Client: The target is a transcriptional repressor from Eubacteriales, and the binder is a nanobody. Both chains are numbered sequentially from the first residue shown.

Target sequence: MNGKISRQGRQVLAVLSERRVHLTAEEIVRLLPDVGQATVYRSLEQLERLGQIRKLNLGKRSAYYEYARENHMHFVCDRCHEVIDVACDVTGVAREAGALFGHRVDRVEVTAGGLCAACIAQEQKEQQ

Starting nanobody, the first reference: QVQLVESGGGLVQPGGSLRLSCAASGFTLRFRTMGWFRQDPGKEREFVAALRPRYDITAYADSVKGRFTISRDNAKNTLYLQMNNPKPEDTAVYYCARAKRGPLQFSPEDYEYWGQGTQVTVSS

Folding the sequences together gives this model.
């Protein structure tokens, strides 16, 4: 029985699970006007501990949250700070990380950084 | 040259409606988080609404929630604020702005380009 997740915690989870999104905690608070801010933050912490969501600390001003799912990587734009899911098989990275020294790999997170296509196009327009 | 030009302001009666437009040039609005702010004389700019296009999500100040709607027309590169059931308290100069970052932003400091504003006056 999943008795550790409250009704309000399920609302927070639903915001992240119903679509493929990367949201800040402040965005989640604004999307759930009937849930108090402190409750959203506590729910995010609990959901992360339970492994149902991931917190992405990507060196940006605010952390992003996503529903936990298998085997993908993130592209993070250095200019607009959008986070883009890249469907690629990262299991080879996990296998190589473990194989060299016999480590047990329990998780792998892969992030690429740079400029997204939209920002590249915008820079070209601004140069004209 | 990034430009934002607001229009559609004017006098409106309480309970009526008004639609503000913000024509964007110099960038593609489809890819940028945008917001509407408003300002009374002598006060700081106040958040009204924001739209993050990547996920098509919006947020509103509590004072306008349920009455105002932010939207866009990507073909016209134009942002809108539909103001339904305006109240005298909504009287202000309204500005559209482009956010520095992709997530929704709620403070004027997080916006980098601003229009010149359009006056909205709600009278009885």
């Amino acid at each position: 029985m999943n008795g550790k997740i409250s009704r309000q915690g399920r609302q927070v989870l639903a915001v992240l699970s119903e679509r493929r999104v990367h949201l800040t905690a402040e965005e989640i608070v604004r999307l759930l006007p009937d849930v108090g801010q402190a409750t959203v933050y506590r729910s995010l912490e609990q959901l992360e501990r339970l492994g149902q969501i991931r917190k992405l600390n990507l060196g940006k001003r605010s952390a992003y949250y996503e529903y936990a799912r298998e085997n993908h990587m993130h592209f993070v734009c250095d200019r607009c700070h959008e986070v883009i899911d890249v469907a690629c098989d990262v299991t080879g990275v996990a296998r190589e990380a473990g194989a060299l020294f016999g480590h047990r790999v329990d998780r792998v997170e892969v992030t690429a950084g740079g400029l997204c296509a939209a920002c590249i196009a915008q820079e070209q327009k601004e140069q004209q | 040259q990034v430009q934002l030009v607001e229009s559609g302001g004017g006098l409106v009666q309480p309970g009526g409606s008004l639609r503000l437009s913000c024509a964007a040039s110099g960038f593609t609005l489809r890819f940028r988080t945008m917001g509407w702010f408003r300002q009374d004389p002598g006060k700081e700019r106040e958040f009204v609404a924001a739209l993050r296009p990547r996920y098509d999500i919006t947020a509103y100040a509590d004072s306008v929630k349920g009455r105002f709607t932010i939207s866009r027309d990507n073909a016209k590169n134009t942002l809108y604020l539909q103001m339904n059931n305006p109240k005298p308290e909504d009287t202000a100069v309204y500005y559209c702005a482009r956010a520095k970052r992709g997530p929704l932003q709620f403070s004027p400091e997080d916006y980098e380009y601003w229009g010149q504003g359009t006056q909205v006056t709600v009278s009885s």

The structures are modelled, and whether each substitution helps or hurts binding is likewise a computed prediction that no experiment has confirmed.

Client: Take R101→T, in CDR3. Does it weaken or strengthen predicted binding to the target?

Consultant: Strengthens, by a plain margin in the prediction, so this mutant becomes the reference. In the starting design, the binder's R101 packs against the target's H81 but also sits close to the target's R61, and both arginines are positively charged. T101 keeps the H81 contact without the charge. Losing that repulsion is a likely reason for the gain. Elsewhere, the binder's V2 picks up a contact with the target's E126.

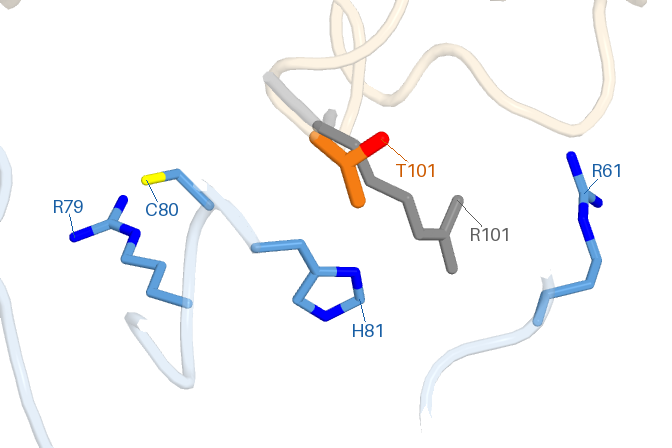
Close-up of R101→T, with the old side chain in gray, the new one in orange and the target's R61, R79, C80 and H81 in blue. The close-ups each come from a single predicted structure, whose polar contacts are dashed; only those that persist from model to model count as bonds in the text.

Client: Next is F106→I, also in CDR3. If that were the only difference from the reference, would predicted binding remain the same?

Consultant: No, it would decrease, plainly though not drastically, and the reference stays as it was. The binder's F106 lies against two target residues, E26 and R30. In the mutant, I106 has lost E26 and keeps only a marginal contact with R30. The binder's P103 also loses its contact with the target's T24. Isoleucine is greasy too, but it lacks the broad aromatic ring, which probably explains the poorer cover.

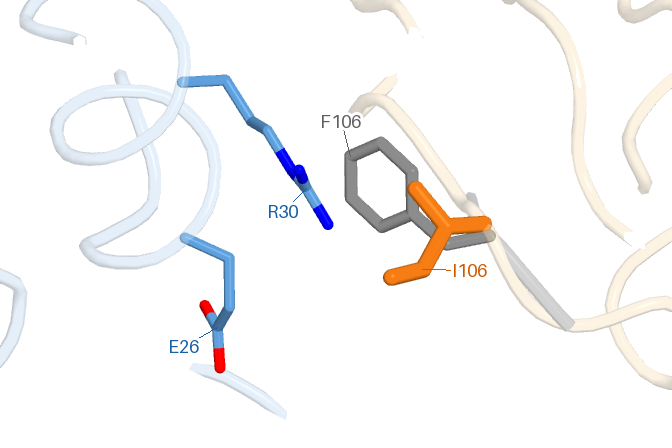
Close-up of F106→I beside the target's E26 and R30.

Client: Now CDR2, with Y55→P. Could it give the binder a tighter hold on the target?

Consultant: No, a much looser hold is predicted, and the reference is unchanged. Y55 is a busy residue. Its backbone hydrogen-bonds to the target's R19, while its side chain packs on V21 and L23 and hydrogen-bonds to H22, both to that residue's side chain and to its backbone. With P55, the model finds no placement it can trust, so there are no new contacts to compare. Proline has neither the ring nor the hydroxyl of tyrosine, so it can't replace what that side chain was doing, which is the likely cause.

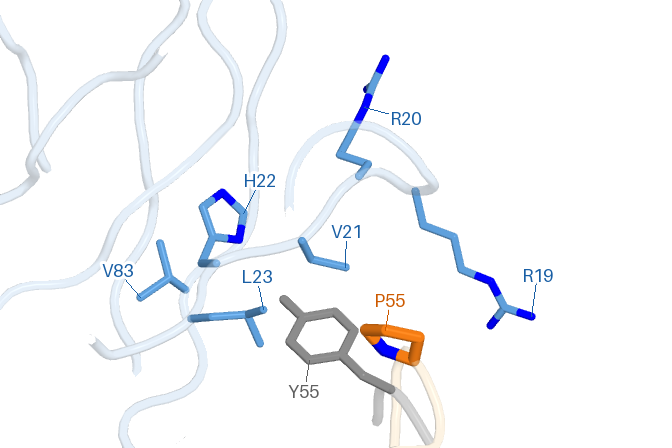
Close-up of Y55→P, with the target's R19, R20, V21, H22, L23 and V83.

Client: R52 is in CDR2 as well. Does R52→M weaken or strengthen predicted binding?

Consultant: Weakens, and by a large margin in the prediction; the mutant is dropped. The binder's R52 forms salt bridges with two acidic target residues, E27 and E82, and also packs on E27. Methionine is long but uncharged, so it can't form either salt bridge. That loss is the probable reason, although the mutant's pose is too uncertain to show what M52 does instead.

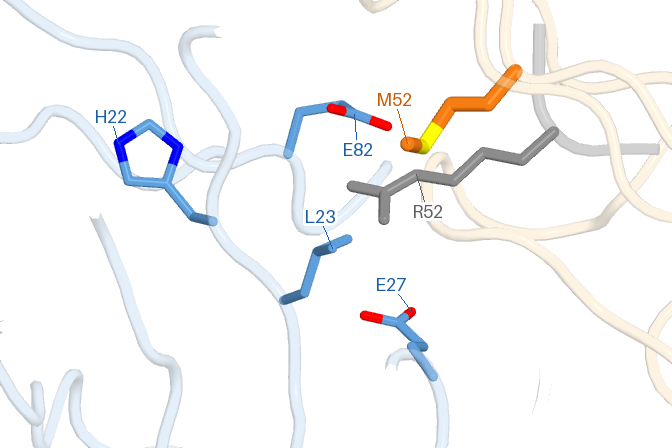
Close-up of R52→M, with the target's H22, L23, E27 and E82.

Client: Suppose the same position takes a side chain that can sometimes carry a positive charge: R52→H. If that were the only difference from the reference, would predicted binding remain the same?

Consultant: No, it would decrease, again by a large margin, and the reference stands. The contacts at stake are the same: the salt bridges from R52 to the target's E27 and E82, and the packing on E27. Histidine is shorter than arginine and mostly uncharged at neutral pH, so it is probably a poor partner for two glutamates. Here too the model gives no dependable pose from which to read H52's own contacts.

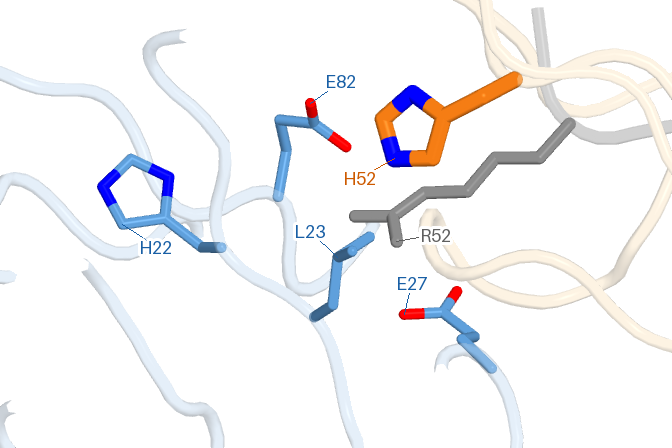
Close-up of R52→H, with the target's H22, L23, E27 and E82.

Client: And R52→Y, a large aromatic that can still form hydrogen bonds? Could it give a tighter hold?

Consultant: No, the predicted hold is far looser, and R52 stays in the reference. Tyrosine offers bulk and a hydroxyl but no positive charge to set against the target's E27 and E82. The binding position is once more unresolved, so the explanation remains an inference. Still, it fits all three substitutions tried here: a greasy chain, a mostly neutral ring and a polar aromatic each give up arginine's full charge, and each is predicted to cost a great deal.

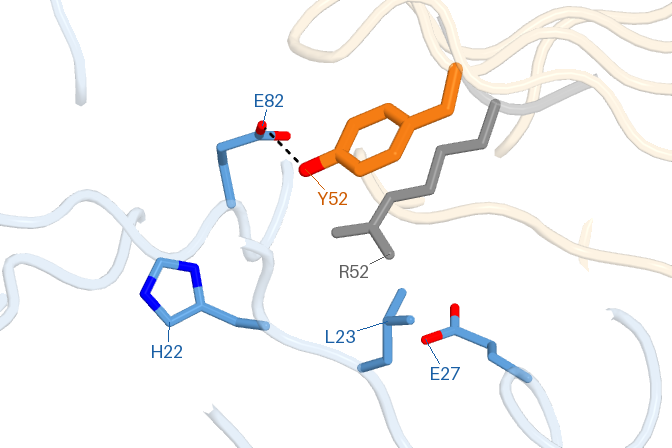
Close-up of R52→Y, with the target's H22, L23, E27 and E82.

Client: Moving to CDR1, G26→S adds a small polar side chain. Does it weaken or strengthen predicted binding?

Consultant: Strengthens, by a plain margin in the prediction, and S26 is carried forward into the reference. The contacts don't explain why. G26 sits at the edge of the interface, only grazing the target's Q122, K125 and E126, and S26 grazes the same three. Serine's hydroxyl is at least compatible with such polar surroundings, but no new bond appears that could account for the gain.

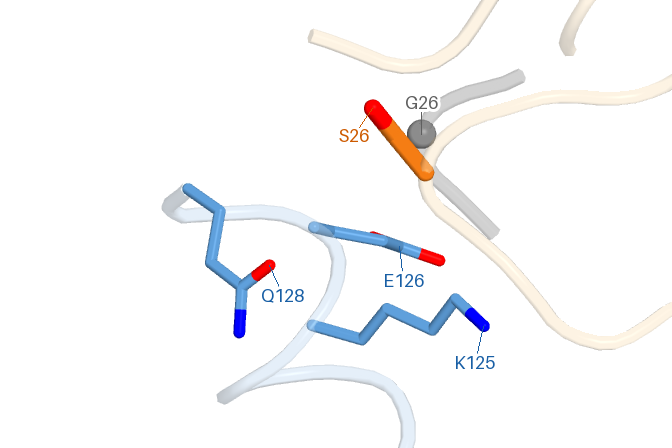
Close-up of G26→S, with the target's K125, E126 and Q128.

Client: Back in CDR3, consider P103→G. If it were the only difference from the reference, would predicted binding remain the same?

Consultant: No, it would decrease sharply, so the reference keeps P103. That proline packs on the target's T24 and Y64. Glycine has no side chain to fill the space, and the loss of that packing is a reasonable explanation. The model no longer places the mutant with any confidence, so no replacement contacts can be described.

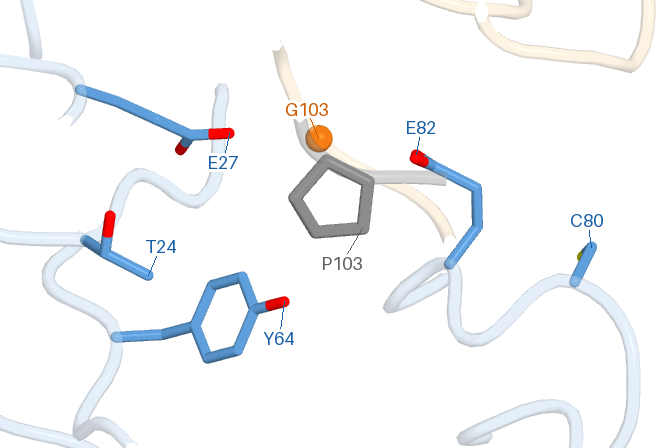
Close-up of P103→G, with the target's T24, E27, Y64, C80 and E82.

Client: Return to Y55, this time with a minimal change. Y55→F keeps the ring and removes only the hydroxyl. Could it give the binder a tighter hold?

Consultant: No, a much looser hold is predicted, and the reference is unchanged. In the reference, Y55 packs on the target's V21, H22 and L23, and its side chain hydrogen-bonds to H22's side chain and backbone. Phenylalanine could in principle still pack, but it can't make those hydrogen bonds. Since the hydroxyl is the only thing removed, it appears to matter a great deal, even though the mutant's pose is too unsure to show which contacts survive.

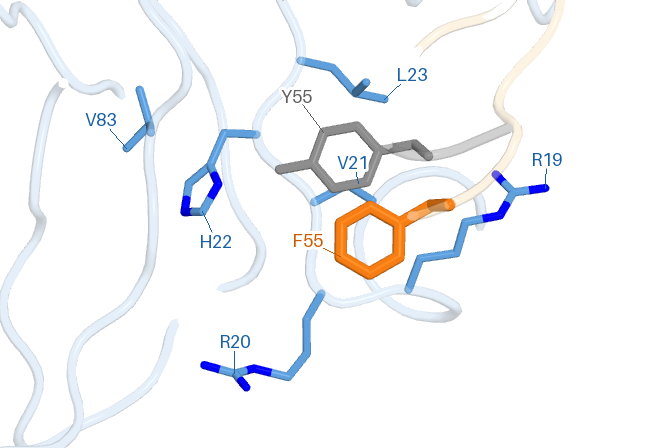
Close-up of Y55→F, with the target's R19, R20, V21, H22, L23 and V83.

Client: What of L104→G in CDR3? Does it weaken or strengthen predicted binding?

Consultant: Weakens, by a large margin in the prediction, and L104 remains. This leucine packs its side chain on the target's E27, while its backbone hydrogen-bonds to the same residue. Glycine still has a backbone but no side chain, so the missing packing is the likelier cause. Whether the backbone bond persists can't be said, because the mutant has no reliable pose of its own.

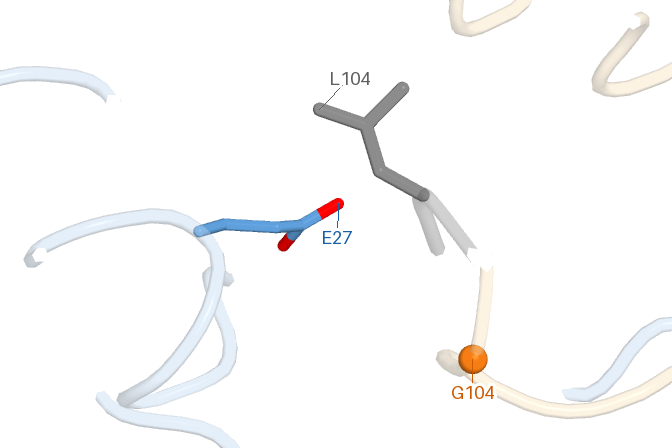
Close-up of L104→G, with the mutant laid onto the earlier design's pose, beside the target's E27.

Client: The reference now has T at 101. If T101→L were the only difference, would predicted binding remain the same?

Consultant: No, it would decrease, by a plain margin, and T101 stays. T101 packs on the target's C80 and H81, whereas L101 keeps only H81. The binder's R54 gains a contact with the target's I84, but that evidently doesn't compensate. Leucine is uncharged, like threonine, so avoiding the target's R61 isn't the whole story at this position. The smaller, more polar side chain seems to suit it better.

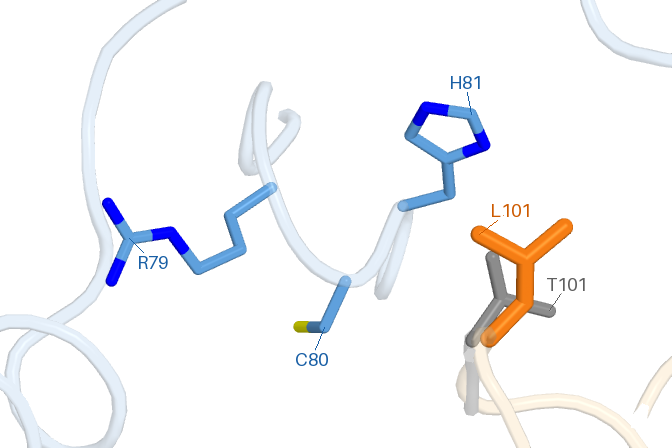
Close-up of T101→L, with the target's R79, C80 and H81.

Client: At 55 again, Y55→K swaps the aromatic for a long, positively charged chain. Could it give a tighter hold?

Consultant: No, the hold is predicted to be far looser, and the mutant is set aside. Lysine can form hydrogen bonds, but it has no ring to pack on the target's V21, H22 and L23. It also brings a positive charge towards a stretch that already contains the target's R19 and R20, which probably doesn't help. With no trustworthy pose for K55, its actual contacts are unknown.

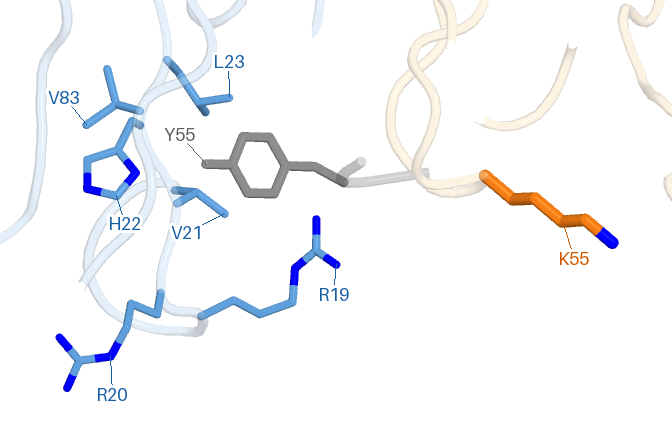
Close-up of Y55→K, with the mutant laid onto the earlier design's pose, and the target's R19, R20, V21, H22, L23 and V83.

Client: In CDR1, F31→V trades a large aromatic for a small greasy side chain. Does it weaken or strengthen predicted binding?

Consultant: Strengthens, by a plain margin in the prediction, and V31 joins the reference. F31 packs only on the target's A118, while V31 reaches A118, C80 and Q122. Its smaller size may let it nestle in more closely. The surroundings shift as well. The binder's R32 gains C80, and P103 exchanges T24 for H81, while R54 loses a hydrogen bond to the backbone of V83. On balance, the prediction favors the new arrangement.

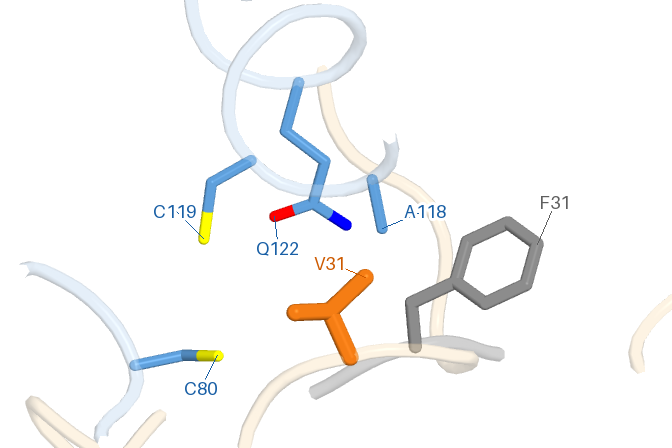
Close-up of F31→V, with the target's C80, A118, C119 and Q122.

Client: The reference has changed since Y55→K was tried. If that substitution were now the only difference, would predicted binding remain the same?

Consultant: No, it would again decrease by a large margin, and Y55 stays. This time the contacts can be read. K55 keeps the backbone hydrogen bond to the target's R19, adds one from its side chain to R19's backbone, and still packs on V21. It loses H22 and L23, including both side-chain hydrogen bonds to H22. The binder's I57 gains V21, but R52 no longer packs on E27. Keeping R19 is evidently not enough, and the missing ring and H22 bonds are the likely cost.

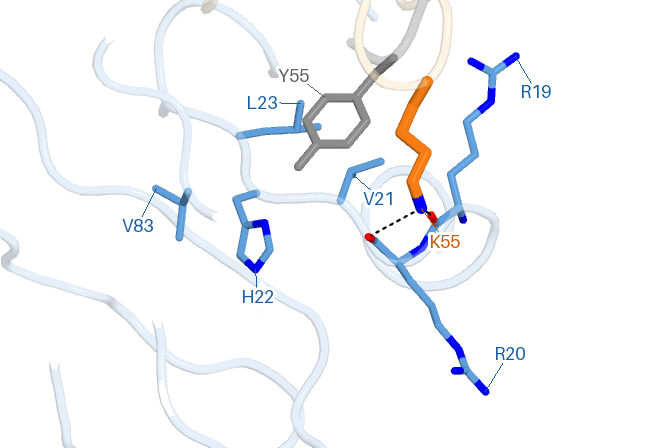
Close-up of Y55→K in the updated reference, with the target's R19, R20, V21, H22, L23 and V83.

Client: Then Y55→T, which has a hydroxyl but no ring. Could it give the binder a tighter hold?

Consultant: No, a far looser hold is predicted, and the reference is unchanged. T55 packs on the target's V21 alone. The contacts with H22 and L23 and the backbone bond to R19 all disappear, although the binder's I57 picks up L23. Threonine is probably too small to cover what tyrosine covers. Set beside Y55→F, this suggests that neither the ring nor the hydroxyl is sufficient alone.

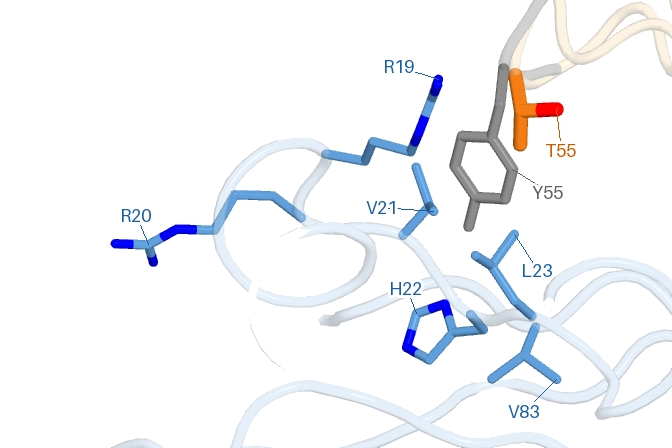
Close-up of Y55→T, with the target's R19, R20, V21, H22, L23 and V83.

Client: And R54→L, in CDR2? Does it weaken or strengthen predicted binding?

Consultant: Weakens, by a plain margin in the prediction, so R54 is retained. Both side chains pack on the target's E82, so the contacts look unchanged. What differs is charge: arginine is positive beside a negative glutamate, and leucine is neutral. That is a plausible reason, though the contacts themselves don't demonstrate it.

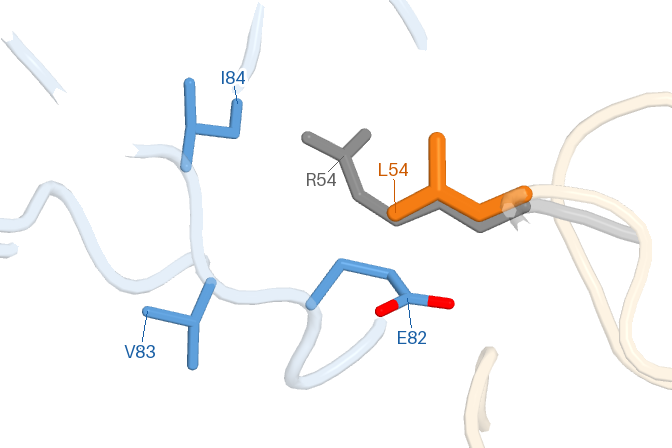
Close-up of R54→L, with the target's E82, V83 and I84.

Client: Which design stands as the best overall, and what does this target want from a binder?

Consultant: The best is the reference carrying G26→S + F31→V + R101→T, predicted to bind far better than the starting nanobody.

Final nanobody: QVQLVESGGGLVQPGGSLRLSCAASSFTLRVRTMGWFRQDPGKEREFVAALRPRYDITAYADSVKGRFTISRDNAKNTLYLQMNNPKPEDTAVYYCARAKTGPLQFSPEDYEYWGQGTQVTVSS

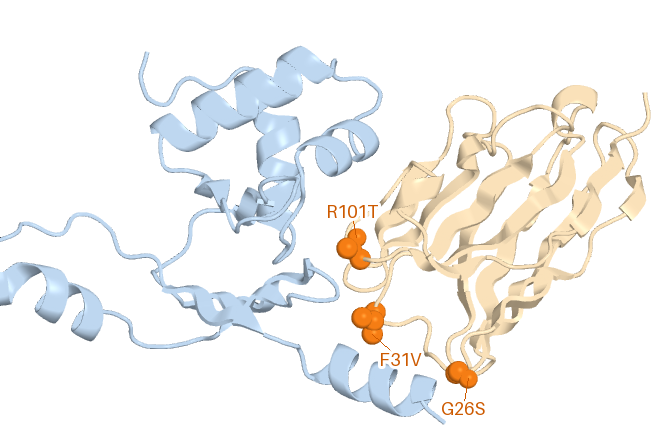
The whole final complex, with the target in pale blue, the binder in pale orange and the side chains that differ from the start as orange spheres.

Consultant: The predictions favor holding on to CDR2 first. Position 52 wants arginine, whose full positive charge can pair with the target's E27 and E82; methionine, histidine and tyrosine all fail badly there. Position 55 wants tyrosine, with ring and hydroxyl together, against the target's V21, H22 and L23. Proline, phenylalanine, lysine and threonine each lack at least one of the two. Position 54 is better positive than greasy beside E82.

In CDR3, positions 103 and 104 need real side chains, and the proline and leucine already there serve far better than glycine. Position 106 favors a broad aromatic over isoleucine, against E26 and R30. Position 101 favors small, polar threonine over both arginine and leucine.

In CDR1, valine is preferred to phenylalanine at 31, near C80, A118 and Q122. Serine is preferred to glycine at 26, for reasons the contacts leave open.

What to avoid follows from this: neutral replacements for R52, partial imitations of Y55, glycine at the CDR3 contact points, and a positive charge at 101, facing the target's R61. The binder's D110, by contrast, is modelled in a salt bridge with R61, but no substitution has tested it.